Minibinder mutations against pancreas/duodenum homeobox protein 1

Target, pancreas/duodenum homeobox protein 1 from Thermodesulfobacteriota: MDDQRRQLFSEALLQKLFPPERANQFFEALFGDPEEGAYDIFLVYRWFDEERGLIRLDFELRQRPGRCLACHLTYGLPEVFARHPVINVSGLVEKLNRQLDGLRITGWRLGPTEELGPATHAVPLWLEVTEV

Starting binder: NINLSSAEAREAIRILREIRAEVKKELKEELELYVYLREMHRKSKSKKEKEELEKKMKEVEKEAKSLMIELAAIYEAIKRLRRQL

Structure prediction before any mutation:
């Protein structure tokens, strides 16, 4: 893992691009009430494969206290997130692309939901990049 | 096709909110069914029963995903109508 590349995708930058409050907006859109949501959503950097030109970020779904993450069917979320205006993956990627120096994002896709643990799931976000 | 007066846009928003409430109710029913099927699957000791439950769970999953996508479309429609006001 490249520590210099980790600084490009700092927690502070990712939280500015995808603030934790976005989960409440998503649940307001989904259920009409943010308090009905079972999880918070955090954008997290995982790794950068420079040889393949591939960056992995995750939408990390963290179970709220007293809630049931498994009850919200997170395995359907990749298709929902890809199209949802509150998540706004294309807008997020566009903003991130303006922040990168020496790299250009040429494509993105969401991957299948992964269970990281009983209280944490992740929706992978794969970014394709080239050097400029 | 968003050439509506302010009164028409407000009425459309009201109707969309009613539809959203019904779709939300349907989604909650599907999520509850999914939880039930998952519990039955966990408890089952029969390979045949597990396979049948998995099939039912996939059907519920597909329906819930469709309802979530519909809710996203309703959200987008309400947002566009509010911009006209």
């Amino acid at each position: 893992m490249d520590d210099q590349r980790r600084q490009l995708f700092s927690e502070a930058l990712l939280q500015k691009l995808f603030p934790p409050e976005r989960a409440n907006q998503f649940f307001e859109a989904l259920f009409g009430d943010p308090e009905e949501g079972a999880y918070d959503i955090f954008l997290v950097y995982r790794w950068f494969d420079e040889e393949r030109g591939l960056i992995r970020l995750d939408f990390e779904l963290r179970q709220r206290p007293g809630r049931c993450l498994a009850c919200h069917l997170t395995y359907g979320l990749p298709e929902v997130f890809a199209r949802h205006p509150v998540i706004n993956v294309s807008g997020l990627v566009e903003k991130l692309n303006r922040q990168l120096d020496g790299l250009r994002i040429t494509g993105w896709r969401l991957g299948p939901t992964e269970e990281l643990g009983p209280a944490t799931h992740a929706v992978p976000l794969w970014l394709e990049v080239t050097e400029v | 096709n968003i050439n509506l007066s302010s009164a028409e846009a407000r009425e459309a928003i009201r109707i969309l909110r009613e539809i959203r409430a019904e779709v939300k109710k349907e989604l909650k029913e599907e999520l509850e069914l999914y939880v039930y099927l998952r519990e039955m699957h966990r408890k089952s000791k029969s390979k045949k029963e597990k396979e049948e439950l998995e099939k039912k769970m996939k059907e519920v999953e597909k329906e819930a995903k469709s309802l979530m996508i519909e809710l996203a479309a309703i959200y987008e429609a309400i947002k566009r109508l509010r911009r006209q006001l």

Every structure and binding outcome here came from prediction, and nothing was measured.

Trial 1. Mutating the binder's lysine 24 to tryptophan, leucine 27 to methionine and alanine 72 to methionine ranked worse than the starting sequence, which remained the working design. Lys24 and Leu27 had rested against target Phe31, with Lys24 also hydrogen bonding to its backbone, while Ala72 met target His84. The variant could not be placed reliably, so crowding by the larger side chains was only a possible explanation.

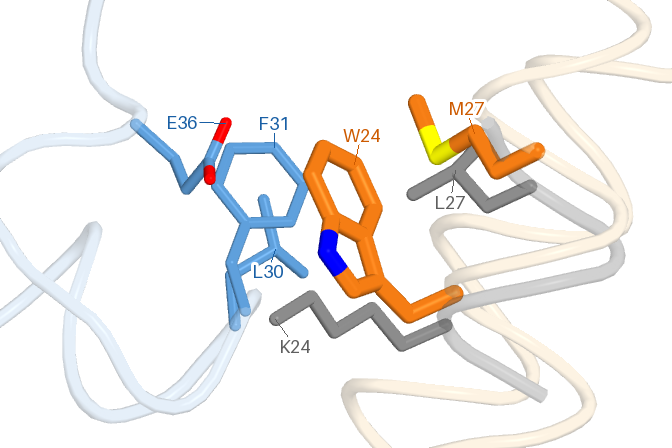
Lysine 24 to tryptophan and leucine 27 to methionine near target Leu30, Phe31 and Glu36, with old side chains gray, new ones orange and target residues blue. Here and below, any dashes link polar atoms that lie close in one sampled model; the discussion ignores those that don't recur across predictions.

Trial 2. Leucine 31 to arginine with isoleucine 69 to leucine was predicted to boost binding, and both entered the working design. On the binder's first helix, Arg31 kept the leucine's contacts with target His72 and Leu73, adding packing against Cys71, a hydrogen bond to His72 and a salt bridge to Glu36. Arginine plausibly suited this spot because its long stem can pack while its charged tip reaches polar partners. On the second helix, position 69 extended its reach from target Glu79 to Val80 and Arg83 as well. Either mutation could have supplied the gain.

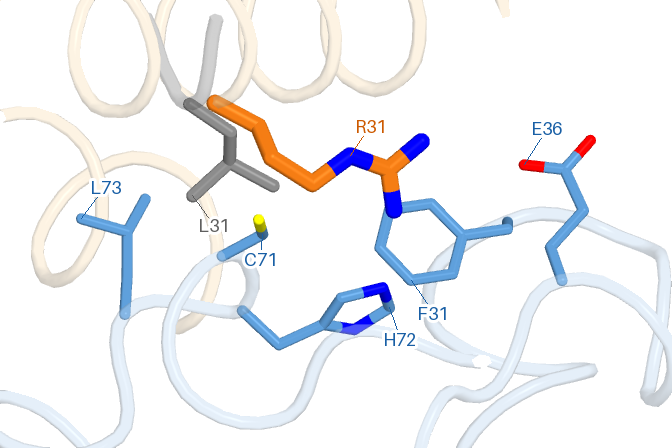
Leucine 31 to arginine among target Phe31, Glu36, Cys71, His72 and Leu73.

Trial 3. The calculation disfavored glutamate 30 to tyrosine, leucine 71 to isoleucine and tyrosine 75 to phenylalanine. Glu30 had only grazed target Leu73, and the tyrosine found no lasting partner. Ile71 still met target Leu30, and Phe75 still covered target Ala29, Pro85 and Val86. However, binder Met68 lost target Leu77, suggesting that even conservative changes could disturb nearby packing.

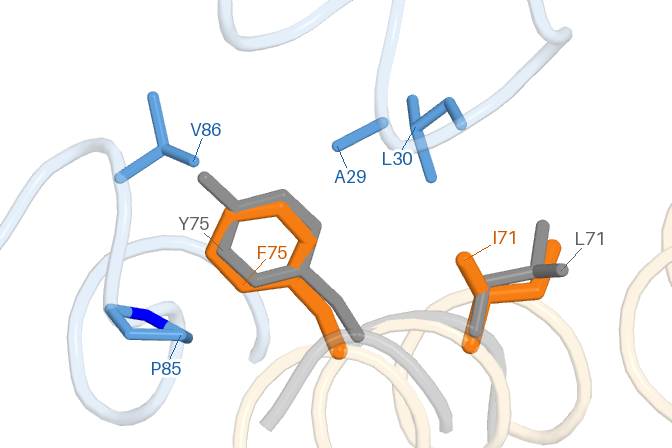
Tyrosine 75 to phenylalanine and leucine 71 to isoleucine beside target Ala29, Leu30, Pro85 and Val86.

Trial 4. Lysine 65 to tyrosine plus leucine 71 to tryptophan ranked far worse. Lys65 had lain against target Gly76 and formed a salt bridge with Glu79, while Leu71 touched target Leu30. No dependable complex emerged. Losing the charge pair or forcing a large ring into the leucine's space might have been responsible.

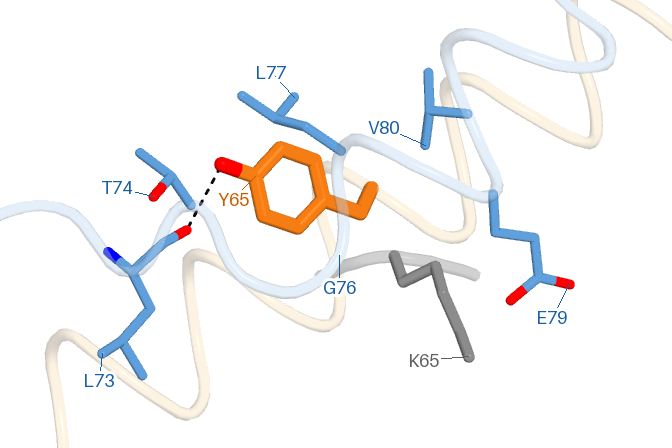
Lysine 65 to tyrosine near target Gly76, Leu77, Glu79 and Val80.

Trial 5. Together, isoleucine 2 to valine, lysine 24 to asparagine and glutamate 61 to alanine were computed to be highly unfavorable. In the working design, Ile2 sat in a loop with no regular target partner, Lys24 touched target Phe31, and Glu61 touched target Tyr75. The variant's placement was uncertain, so its contacts could not explain the drop.

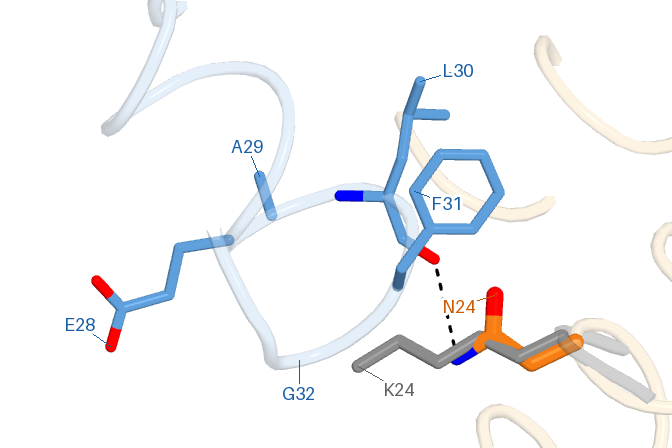
Lysine 24 to asparagine beside the target stretch from Glu28 to Gly32.

Trial 6. Methionine 68 to isoleucine, leucine 69 to histidine and glutamate 76 to phenylalanine were predicted to diminish binding sharply. Met68 had nestled among target Leu30, Leu77 and Val80, Leu69 lay along target Glu79, Val80 and Arg83, and Glu76 met target Pro85. Much of the second helix's contact face thus changed at once, and without a trustworthy pose no single mutation could be blamed.

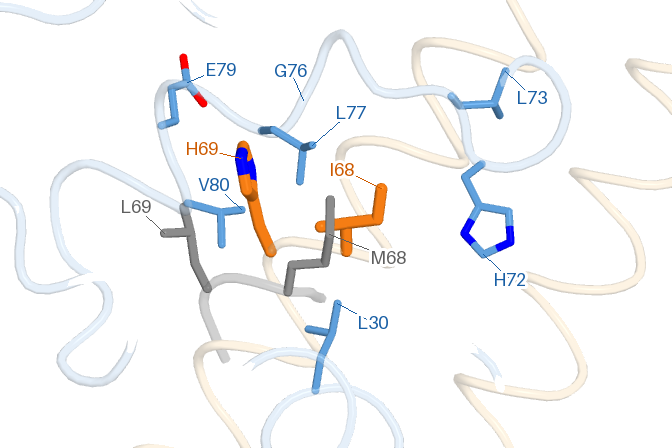
Methionine 68 to isoleucine and leucine 69 to histidine near target Leu30, Leu77, Glu79 and Val80.

Trial 7. On its own, methionine 68 to tyrosine ranked far worse. The binder no longer docked convincingly. Flexible methionine can bend to fit the hydrophobic patch of target Leu30, Leu77 and Val80, which probably had no room for a rigid ring with a polar tip.

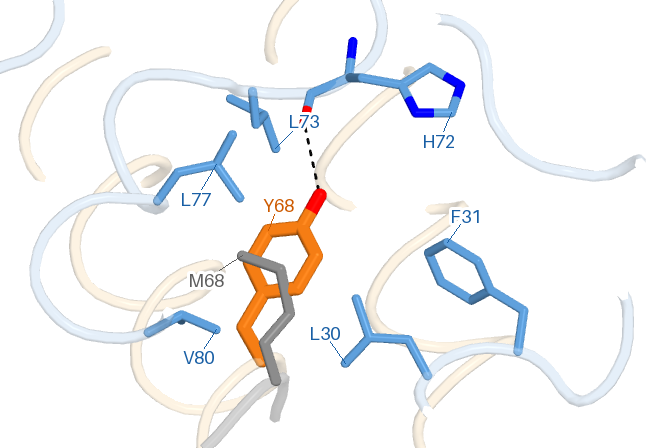
Methionine 68 to tyrosine among target Leu30, Phe31, Leu73, Leu77 and Val80.

Trial 8. On its own, lysine 24 to asparagine was strongly favored by the calculation and joined the working design. Where the lysine had only leaned on target Phe31, Asn24 kept that contact and hydrogen bonded to the backbone of target Ala29 and Leu30. Binder Leu27 also gained packing against target Leu30, as did binder Lys28 against target Glu36. The short amide may have let the first helix settle closer. The drop in trial 5 therefore seemed to stem from the accompanying mutations or the combination.

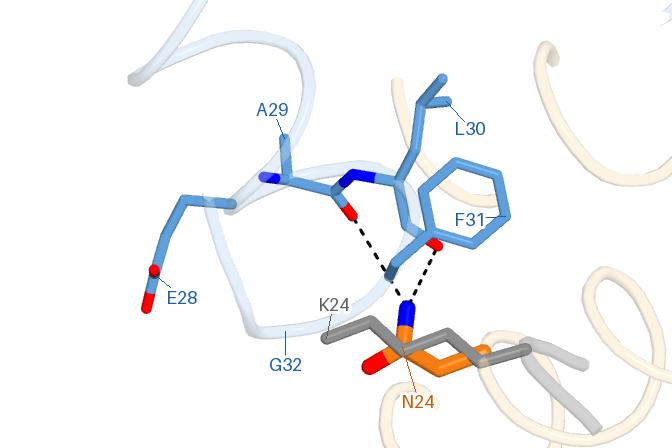
Lysine 24 to asparagine with target Ala29, Leu30 and Phe31.

Trial 9. Tyrosine 34 to histidine with tyrosine 36 to lysine was computed to be very unfavorable. Tyr34 had covered target Cys71 and Leu73, whereas binder Tyr36 had no persistent contact with the target. The prediction gave no reliable arrangement, leaving open whether the interface or the binder's own fold had suffered.

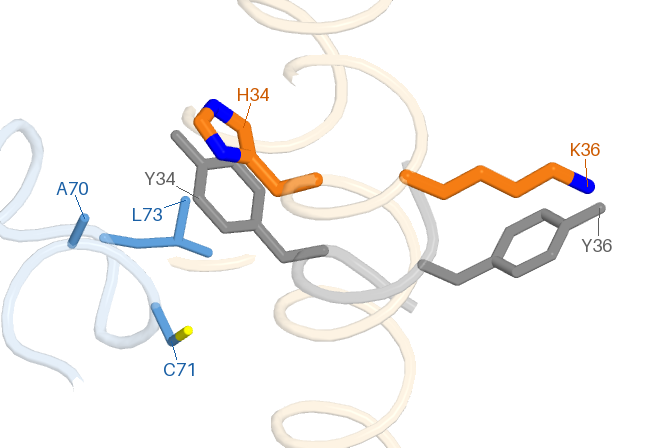
Tyrosine 34 to histidine and tyrosine 36 to lysine, shown with target Ala70, Cys71 and Leu73.

Trial 10. Asparagine 24 to arginine and leucine 69 to phenylalanine together ranked worse. Arg24 kept the backbone hydrogen bonds and added another to target Glu28, while Phe69 had the same partners as the leucine. Yet binder Leu27, Lys28 and Ala64 lost their packing against target Leu30, Glu36 and Leu73, respectively. The larger residues may have held their neighbors away from the surface.

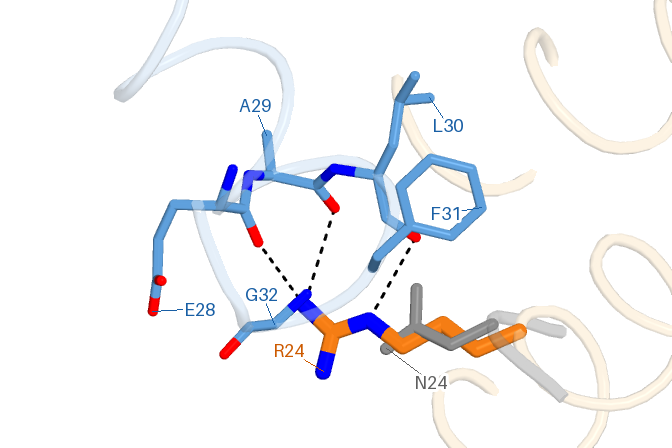
Asparagine 24 to arginine beside target Glu28, Ala29, Leu30 and Phe31.

Trial 11. The calculation strongly disfavored leucine 27 to phenylalanine with tyrosine 34 to arginine. Phe27 stayed on target Phe31 but traded Leu30 for Leu73, and Arg34 kept target Leu73 but lost Cys71. Binder Asn24 also lost its hydrogen bonds to the target backbone, and Lys28 its packing against target Glu36. A shifted first helix could have undone what trial 8 had gained.

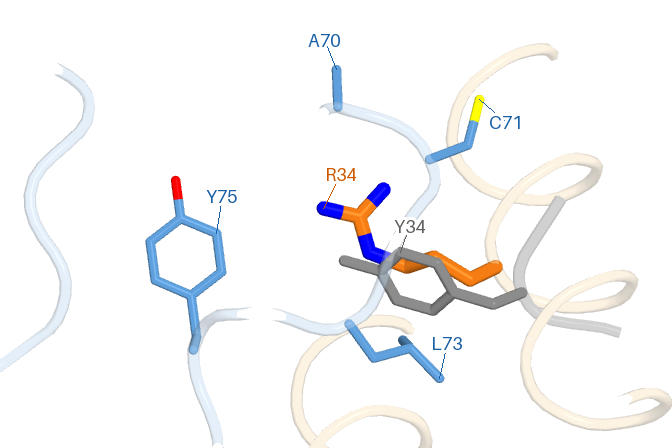
Tyrosine 34 to arginine near target Ala70, Cys71, Leu73 and Tyr75.

Trial 12. Arginine 20 to methionine, tyrosine 34 to histidine and arginine 38 to tryptophan ranked better, and all were carried forward. His34 retained packing against target Cys71 and Leu73 and added a hydrogen bond to the Cys71 backbone. Arg38 had reached only target Ala70, but the broad tryptophan ring also covered Cys68 and Cys71. Position 20 made no stable contact before or after. The gains apparently outweighed the loss of binder Arg31's hydrogen bond to target His72, though the credit could not be divided. His34, also present in trial 9, was evidently acceptable in this company.

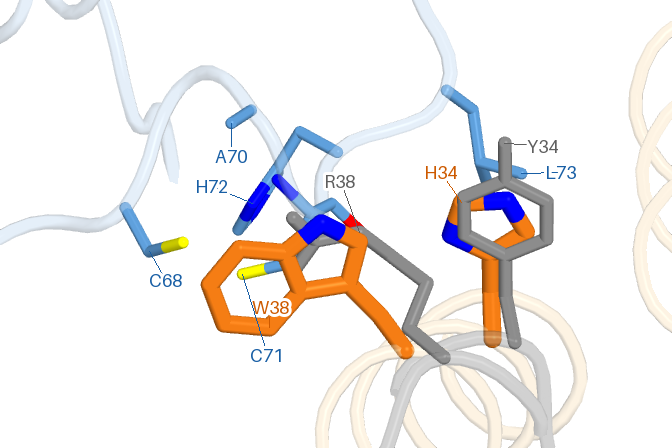
Tyrosine 34 to histidine and arginine 38 to tryptophan beside target Cys68, Ala70, Cys71 and Leu73.

Trial 13. Methionine 68 to arginine was predicted to diminish binding greatly. No credible bound pose was found, but the likely cost was putting a bulky, charged group where methionine had met target Leu30, Leu77 and Val80. Like tyrosine, arginine was larger and more polar than this patch seemed to accept.

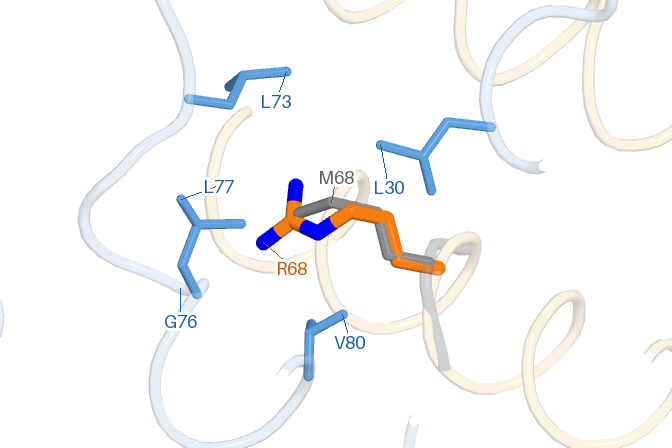
Methionine 68 to arginine, overlaid on the earlier design's pose, with target Leu30, Leu77 and Val80.

Trial 14. Lysine 58 to glutamate, glutamate 61 to alanine and lysine 62 to glutamate left the ranking about level and were not kept. Positions 58 and 62 had no consistent target partner with either charge. Glu61 had touched target Leu73 and Tyr75, whereas alanine merely brushed Leu73, and binder Met68 lost target Leu77. These contacts appeared dispensable here, which cautioned against blaming trial 3 on the Leu77 contact alone, or trial 5 on Ala61 alone.

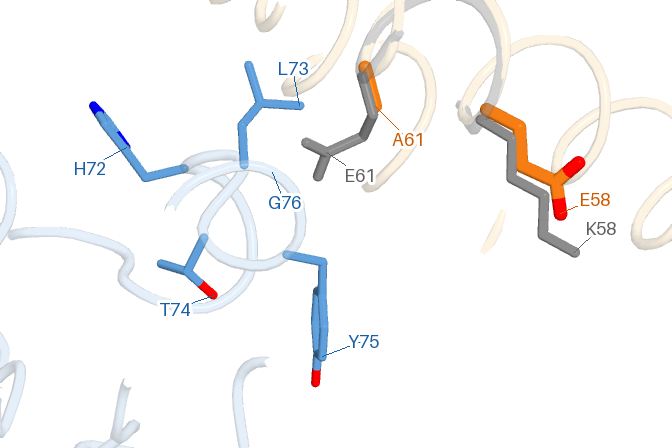
Glutamate 61 to alanine and lysine 58 to glutamate near the target stretch from His72 to Gly76.

Trial 15. Arginine 31 to glycine combined with leucine 69 to asparagine ranked far worse. Arg31 had lain against target Phe31 and His72 and held Glu36 through a salt bridge and a backbone hydrogen bond. Glycine removes that side chain and tends to weaken helices, while asparagine offers less nonpolar surface for target Val80. Both explanations were plausible, but the modelled complex was too uncertain to check them.

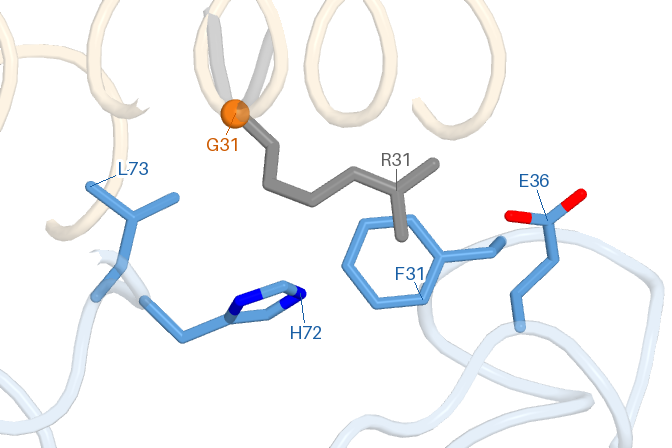
Arginine 31 to glycine, overlaid on the earlier design's pose, with target Phe31, Glu36, His72 and Leu73.

Trial 16. Tryptophan 38 to phenylalanine was computed to be roughly neutral, so tryptophan stayed. The smaller ring kept target Ala70 and Cys71 but lost Cys68. Packing also lapsed between binder Lys28 and target Glu36, and between binder Glu61 and target Tyr75. Either aromatic ring seemed sufficient at this site.

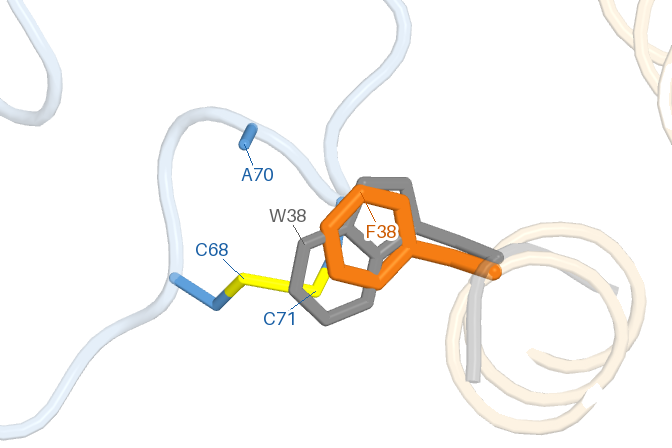
Tryptophan 38 to phenylalanine beside target Cys68, Ala70 and Cys71.

Trial 17. Methionine 57 to leucine with lysine 79 to methionine made little difference to predicted binding and was not adopted. Position 57 had no sustained target contact either way. Met79 reached target Pro85, where the lysine had lacked a partner, but the added contact brought no evident benefit.

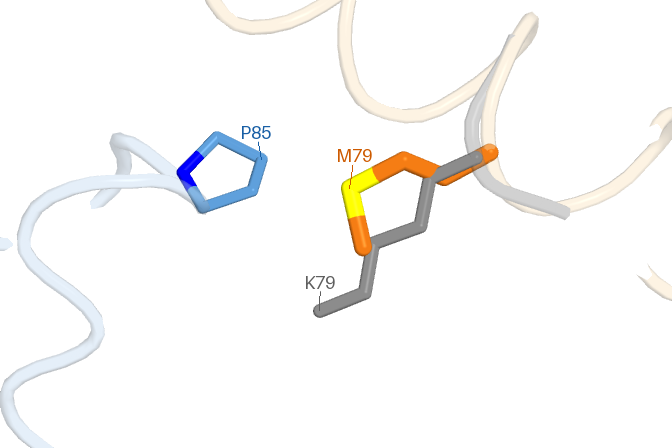
Lysine 79 to methionine next to target Pro85.

The best design overall came from trial 12 and ranked far better than the start. It carried Met20, Asn24, Arg31, His34, Trp38 and Leu69, and its interface was predicted with confidence.

Final binder: NINLSSAEAREAIRILREIMAEVNKELKEERELHVYLWEMHRKSKSKKEKEELEKKMKEVEKEAKSLMLELAAIYEAIKRLRRQL

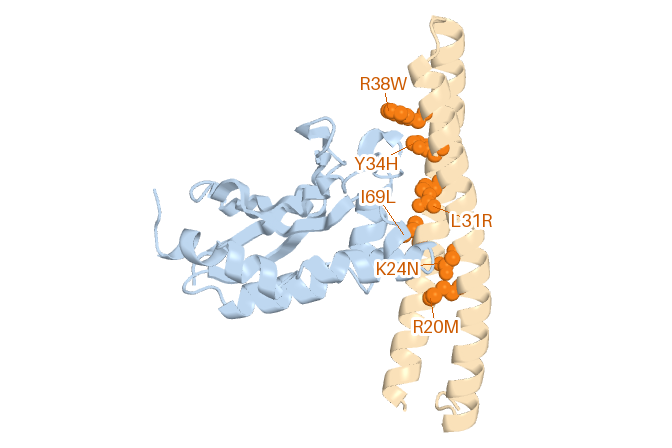
The whole final complex, with the target pale blue, the binder pale orange and side chains that differ from the start as orange spheres.

On the binder's first helix, the predictions favored a mix of polar anchors and packing. The clearest single gain was a short amide at 24, bonding to the backbone of target Ala29 and Leu30. The best design paired it with leucine at 27 against target Leu30 and Phe31, and with positive side chains at 28 and 31 for target Glu36. Histidine at 34 and an aromatic ring at 38 covered the area around target Cys71.

On the second helix, the predictions favored flexible, nonpolar methionine at 68 for target Leu30, Leu77 and Val80. Less directly tested were lysine at 65 for target Glu79, leucines at 69 and 71 for target Val80 and Leu30, and tyrosine at 75 over target Pro85 and Val86. Changes at binder positions 57, 58, 61, 62 and 79 offered no clear gain. The calculations argued most directly against large polar or charged residues at 68. From combined mutations, they also suggested avoiding extra bulk at 24, 27 and 71 and keeping the salt bridges at 31 and 65.